User: How does a binder grip a surface where exposed hydrophobic side chains lie among charged ones? The target is the response regulator MprA from Tautonia, and the binder is a 92-residue minibinder.

Target: MAPRLLIVEDDFTLSEVWRTVFSARGWEVSVASSVAEGLARLDPAPDYLILDLQLPDGAGEAVLRRVRDSGLKTRVAVTTGSDDASRLAALEPEALFRKPVDVVDVWRLGSLSEAG

Starting binder: MKYRELLLEIEETKEKFEDEDNEDVREIFELMIELVEHFDENGPDEEAYEFYRKEIHEYIYSMKKDSRDLDREVRRYIAKYIAALFLLYRDQ

Expert: It has to cover the nonpolar patch while accommodating the charges around it. Here, binder helix 3 meets the target loops around Asp11 and Pro100, while helix 4 follows the target helix from Phe12 to Arg25 and reaches Trp107. Every structure and binding effect discussed is computed, not measured.

User: Could I78T cost the binder some of its grip?

Expert: Yes, the predicted grip loosens greatly. Binder Ile78, on helix 4, only grazes target Thr13, yet the threonine variant has no reliable pose. So faint a contact hardly explains the loss; a smaller, polar side chain may disturb the binder's own packing.

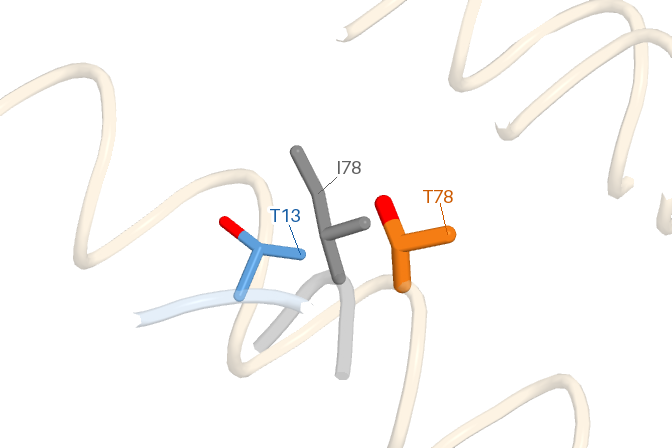
I78T laid onto the earlier pose near Thr13, with the old side chain gray, the new one orange and target residues blue. These views use one predicted model apiece and draw its polar contacts as dashes; the description keeps to bonds found in a majority of the models.

User: Predict the consequence of R53A/A83M for target engagement.

Expert: Probably much weaker engagement, with no dependable placement. Binder Arg53, on helix 3, forms a salt bridge with target Asp102 and touches Val104, while binder Ala83, on helix 4, sits against target Thr20. Losing the charge, crowding that contact, or both could be responsible.

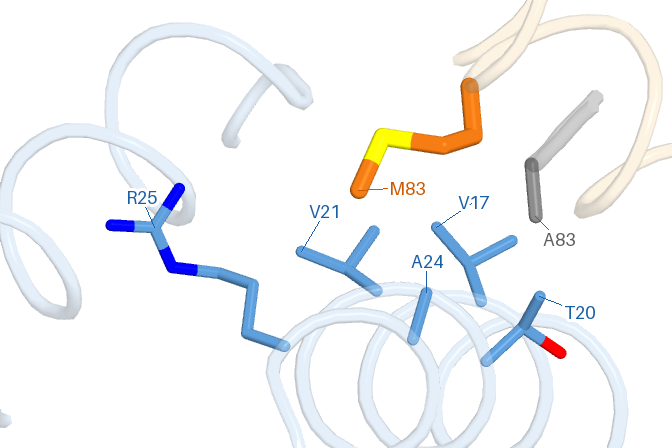
A83M with target Val17, Thr20, Val21, Ala24 and Arg25.

User: What's the effect of R76K on binding?

Expert: Neutral, as modelled. Either side chain at this helix 4 position rests against target Phe12, plausibly because both offer a long hydrocarbon stem and a positive tip. The starting design remains the running best.

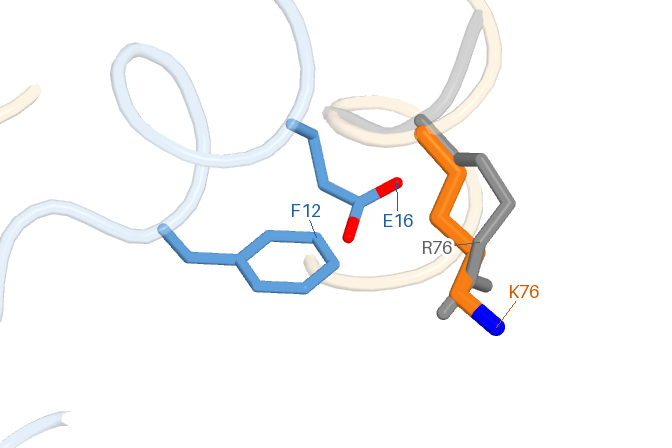
R76K with target Phe12 and Glu16.

User: Does K64H leave binding intact?

Expert: Yes, and predicted binding improves. Binder Lys64, on helix 3, touches target Asp11 but lies near the like charge of target Lys99. Histidine keeps the Asp11 contact and hydrogen-bonds to target Asp10, and being mostly neutral, it probably eases the repulsion. Although binder His57 and Leu87 lose contact with target Val101 and Val21 respectively, K64H is carried forward.

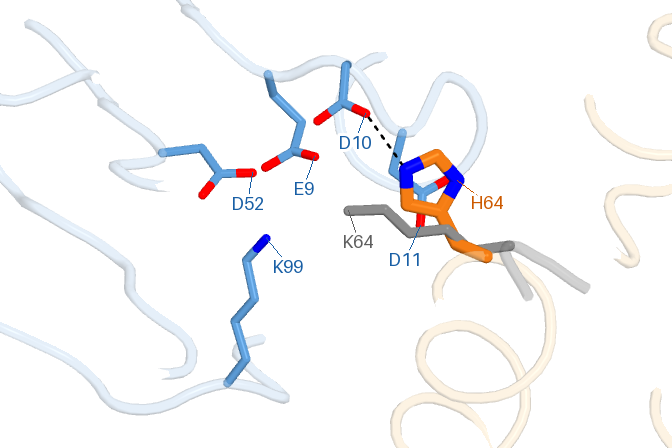
K64H with target Asp10, Asp11 and Lys99.

User: True or false: compared with the running best, R76N/A79Y/D91E changes binding very little.

Expert: False; predicted binding deteriorates sharply. On binder helix 4, Asn76 trades target Phe12 for Asp11 and Thr13, Tyr79 leaves target Glu16 and Val17 for Val103 and the Val101 backbone, and Glu91 loses the salt bridge to target Arg25. The pose shifts, breaking binder His64's hydrogen bond. Tyrosine's bulk may be the cause, but this round doesn't isolate it.

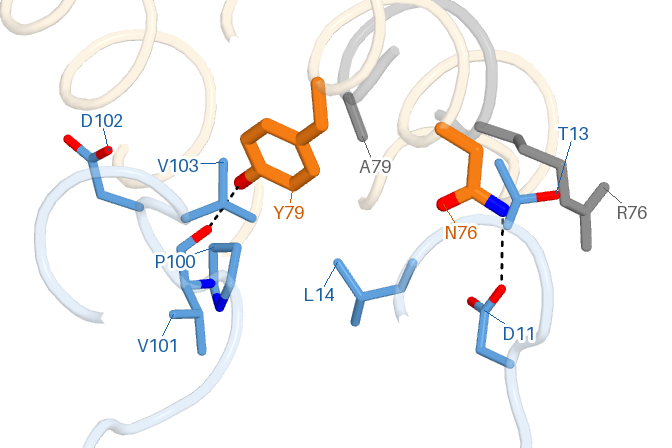
A79Y and R76N near target Asp11, Thr13, Val101 and Val103, with the old binder laid onto the new pose.

User: With Y49L/I78L, does the binder become less sticky toward the target?

Expert: Yes, far less sticky in the prediction, with no trustworthy pose. Binder Tyr49, on helix 3, only brushes target Val104, as binder Ile78 does target Thr13. These contacts don't explain the result, and neither mutation can be singled out.

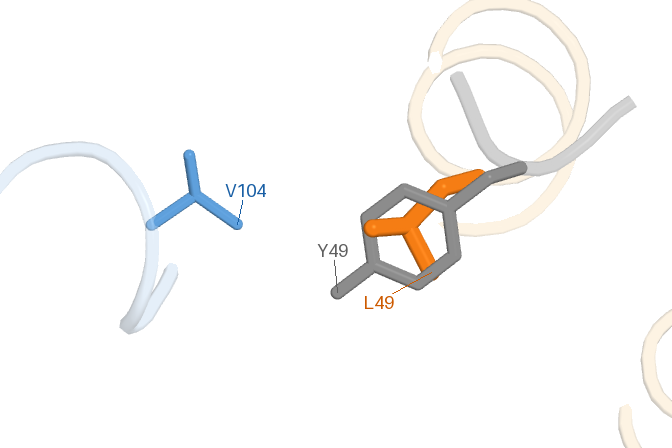
Y49L laid onto the earlier pose near target Val104.

User: Could F86I loosen the binder's grip?

Expert: No, the modelled grip stays about as before. Binder Phe86, on helix 4, spans target Val21, Val103, Val104 and Trp107, whereas isoleucine reaches only the first two. New contacts from binder Met63 to target Thr13 and binder Leu87 to target Val21 may compensate. The running best keeps Phe86.

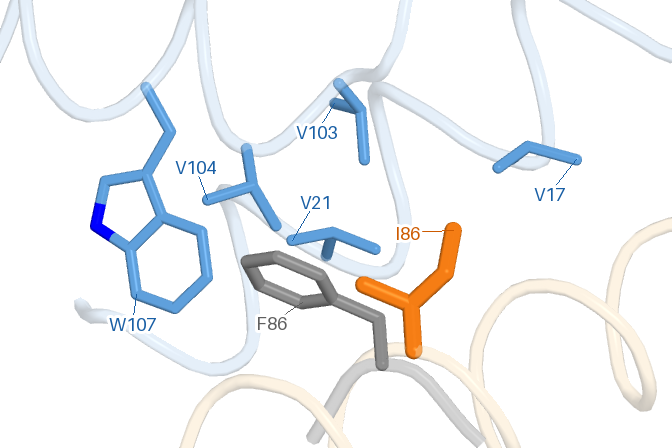
F86I with target Val21, Val103, Val104 and Trp107.

User: Predict what Y61T/A83R/R90F does to engagement.

Expert: Probably much weaker engagement. Binder Tyr61, on helix 3, lies against target Lys99 and Pro100, while threonine scarcely reaches Pro100. On helix 4, Arg83 touches target Val17 as well as Thr20, and Phe90 exchanges target Val104 for Trp107 and a backbone hydrogen bond to Arg25. The binder shifts and His64 loses target Asp10, so the new contacts may come at the expense of the overall fit.

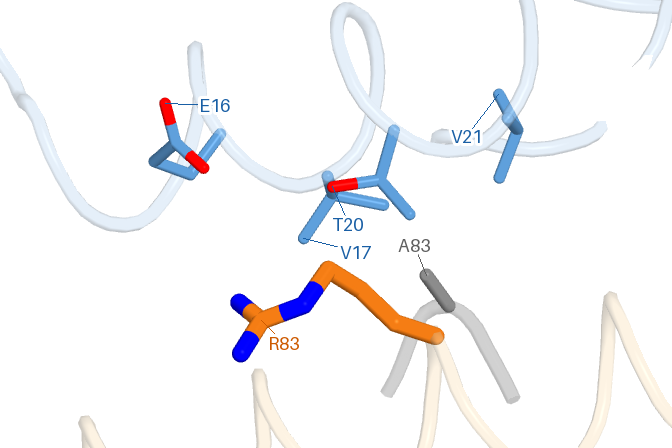
A83R with target Glu16, Val17, Thr20 and Val21.

User: What's the effect of A79R?

Expert: Negative, and strongly so in the prediction. Binder Ala79 fits against target Glu16 and Val17. Arginine gains a salt bridge to target Asp11 and a hydrogen bond to Thr13, but the pose moves, costing binder Arg53, Ile60 and His64 contacts. The space seems to suit a small side chain.

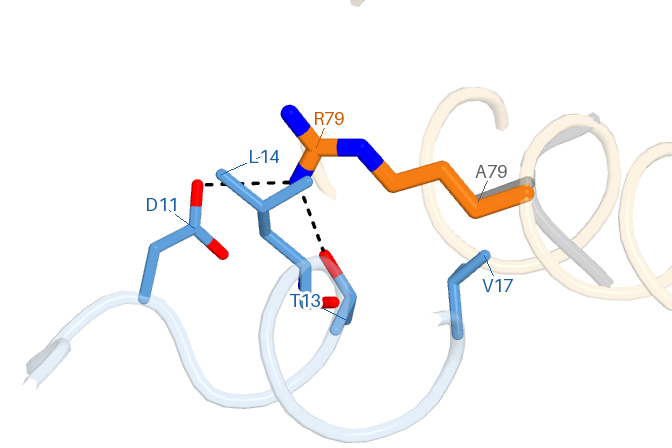
A79R near target Asp11, Thr13, Leu14 and Val17, with the old binder laid onto the new pose.

User: Does E50R/H57L/R90L leave binding intact?

Expert: Yes, and it improves computed binding. On binder helix 3, position 50 has no steady contact either way, and Leu57 touches target Asp102 where histidine touches Pro100. On helix 4, Leu90 trades target Val104 for Arg25 and Trp107, while Leu87 gains target Val21 and Arg25. Better nonpolar packing may help, though the credit can't be divided. All three mutations join the running best.

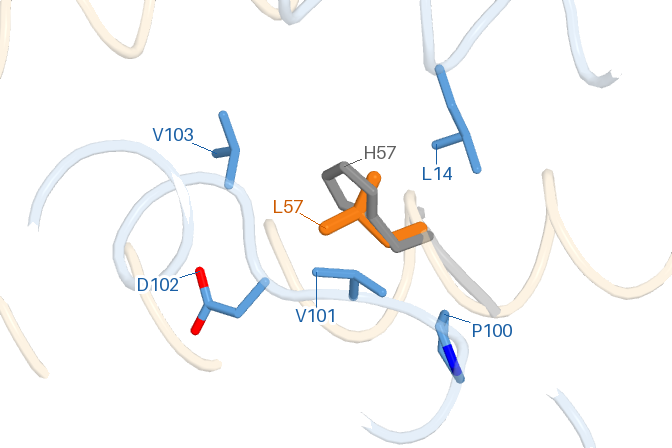
H57L with target Leu14 and Pro100 through Val103.

User: True or false: compared with the running best, Y3F/A48I changes binding very little.

Expert: False; predicted binding improves, and both mutations are kept. Neither binder position, on helices 1 and 3 respectively, steadily contacts the target before or after. Binder Leu57 gains target Pro100, so the more hydrophobic pair may act indirectly by adjusting the helices.

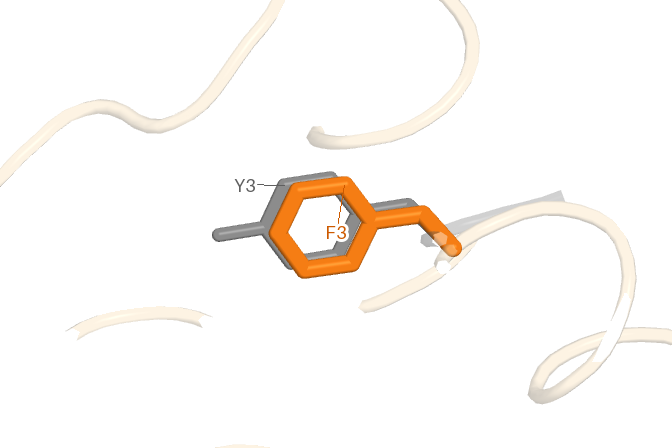
Y3F, with no target residue close enough to be drawn.

User: Is the A79T/L90I/D91N variant less sticky?

Expert: Yes, it is expected to be far less sticky. Binder Thr79 keeps target Glu16 and Val17, and binder Ile90 keeps target Trp107, but neutral Asn91 gives up the salt bridge to target Arg25. Binder Arg72 also loses target Phe12. The missing charge could matter, as could placing two beta-branched residues in helix 4.

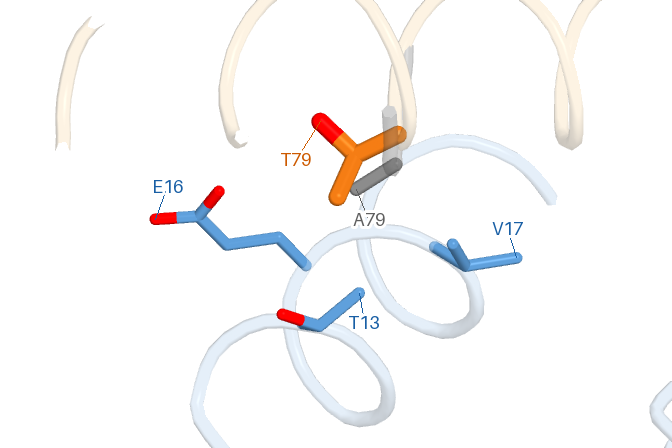
A79T with target Thr13, Glu16 and Val17.

User: Could I60A/F86I cost some grip?

Expert: Yes, the predicted grip loosens greatly. Shortening binder Ile60, on helix 3, removes its contact with target Thr13, and binder Ile86 misses target Val104 and Trp107. Binder His64 also loses its hydrogen bond. Thinning the packing on both helices at once may be too much.

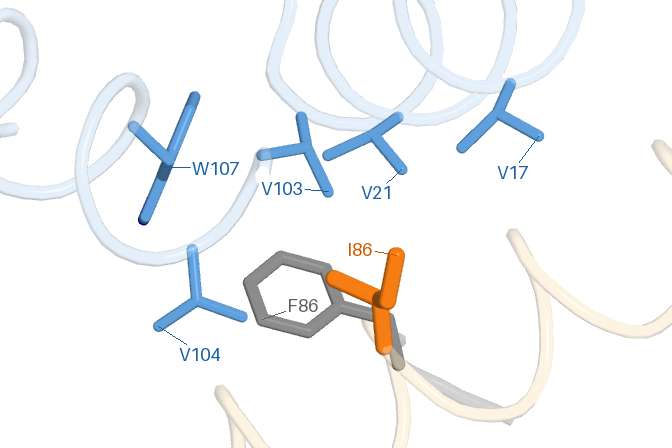
F86I with target Val17, Val21, Val103, Val104 and Trp107.

User: Predict the consequence of E37D/R68K for engagement.

Expert: Probably no change. Binder position 37, on helix 2, and position 68, in a loop, keep their charges and have no steady target contact in either form. Neither mutation is carried forward.

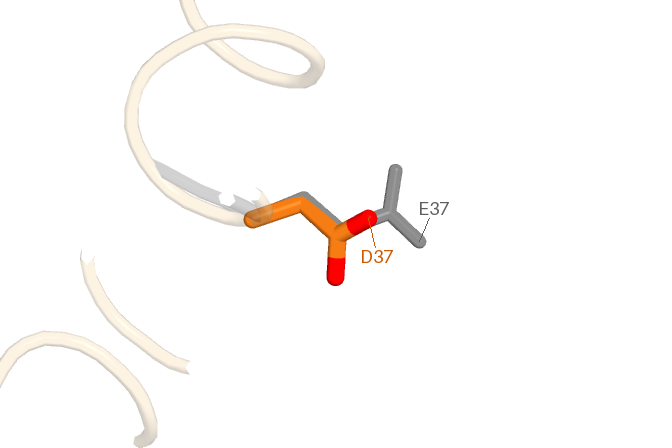
E37D, with no target residue close enough to be drawn.

User: What's the effect of L7A/E23P?

Expert: Negative, by prediction. These binder positions, on helices 1 and 2, make no lasting target contact before or after, yet binder His64 loses its hydrogen bond to target Asp10. Alanine might weaken internal packing, or proline might distort the helix.

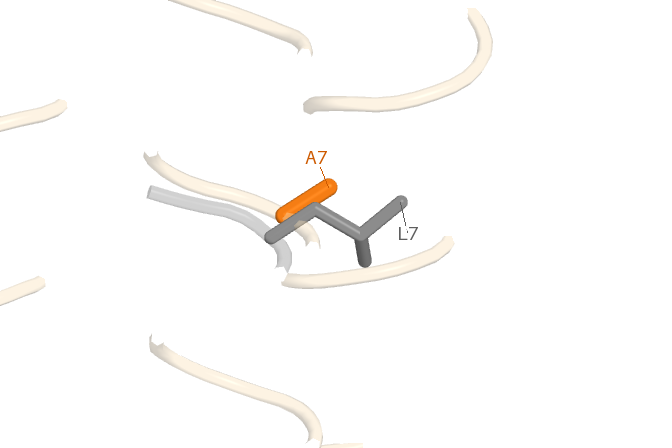
L7A, with no target residue close enough to be drawn.

User: Does F86I alone leave binding intact in the current running best?

Expert: No, it impairs predicted binding. Isoleucine again loses target Val104 and Trp107; binder Tyr49 picks up Val104 while binder Arg53 lets it go. Unlike in the earlier, neutral round, binder Leu87 already touches target Val21, so there may be less compensation available.

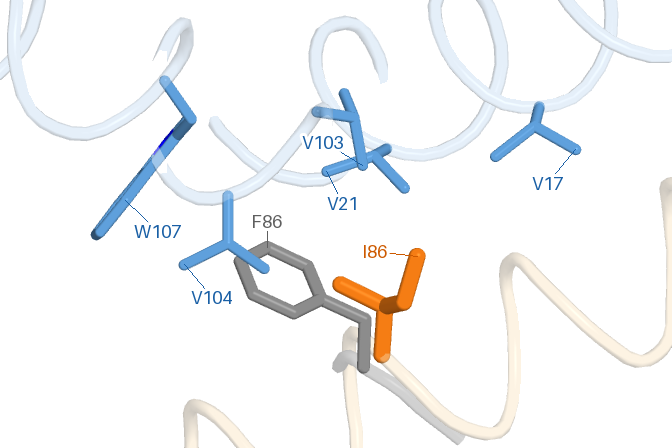
F86I beside target Val21, Val103, Val104 and Trp107.

User: Which design comes out best, and what does this target want?

Expert: The best carries Y3F/A48I/E50R/H57L/K64H/R90L. It is predicted to bind far better than the start, with a confidently modelled interface.

Final binder: MKFRELLLEIEETKEKFEDEDNEDVREIFELMIELVEHFDENGPDEEIYRFYRKEILEYIYSMHKDSRDLDREVRRYIAKYIAALFLLYLDQ

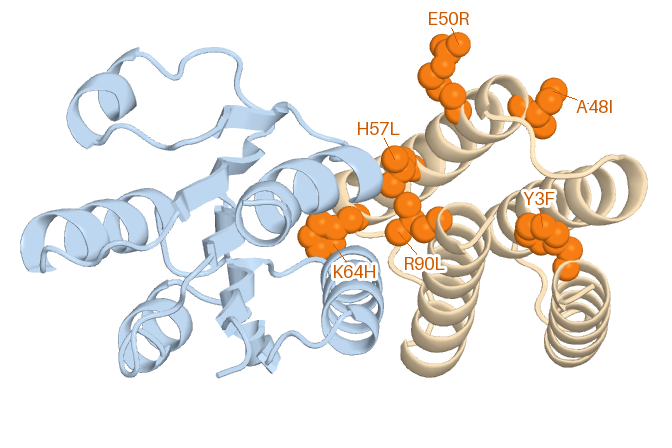
The final complex, with the target pale blue, the binder pale orange and side chains that differ from the start as orange spheres.

The predictions favor nonpolar packing from binder helices 3 and 4, edged by matched charges. On helix 3, Leu57 and Tyr61 cover the target loop around Pro100, and Ile60 meets target Thr13. Position 64 does better with a mostly neutral hydrogen-bonding partner for target Asp10 than with lysine.

On helix 4, long side chains at 72, 75 and 76 flank target Phe12, while small Ala79 and Ala83, with Ile82, fit against target Val17. Aromatic Phe86, with Leu87 and Leu90, covers the target patch around Val21 and Trp107. Binder Arg53 and Asp91 pair with target Asp102 and Arg25, though neither salt bridge is tested alone.

The predictions argue against bulk at binder position 79, even when it adds polar bonds, and against threonine at 78. Less certainly, because the mutations come in groups, they discourage enlarging Ala83 or shrinking Ile60 and Tyr61. Positions away from the target deserve care too, since changes there move predicted binding in both directions.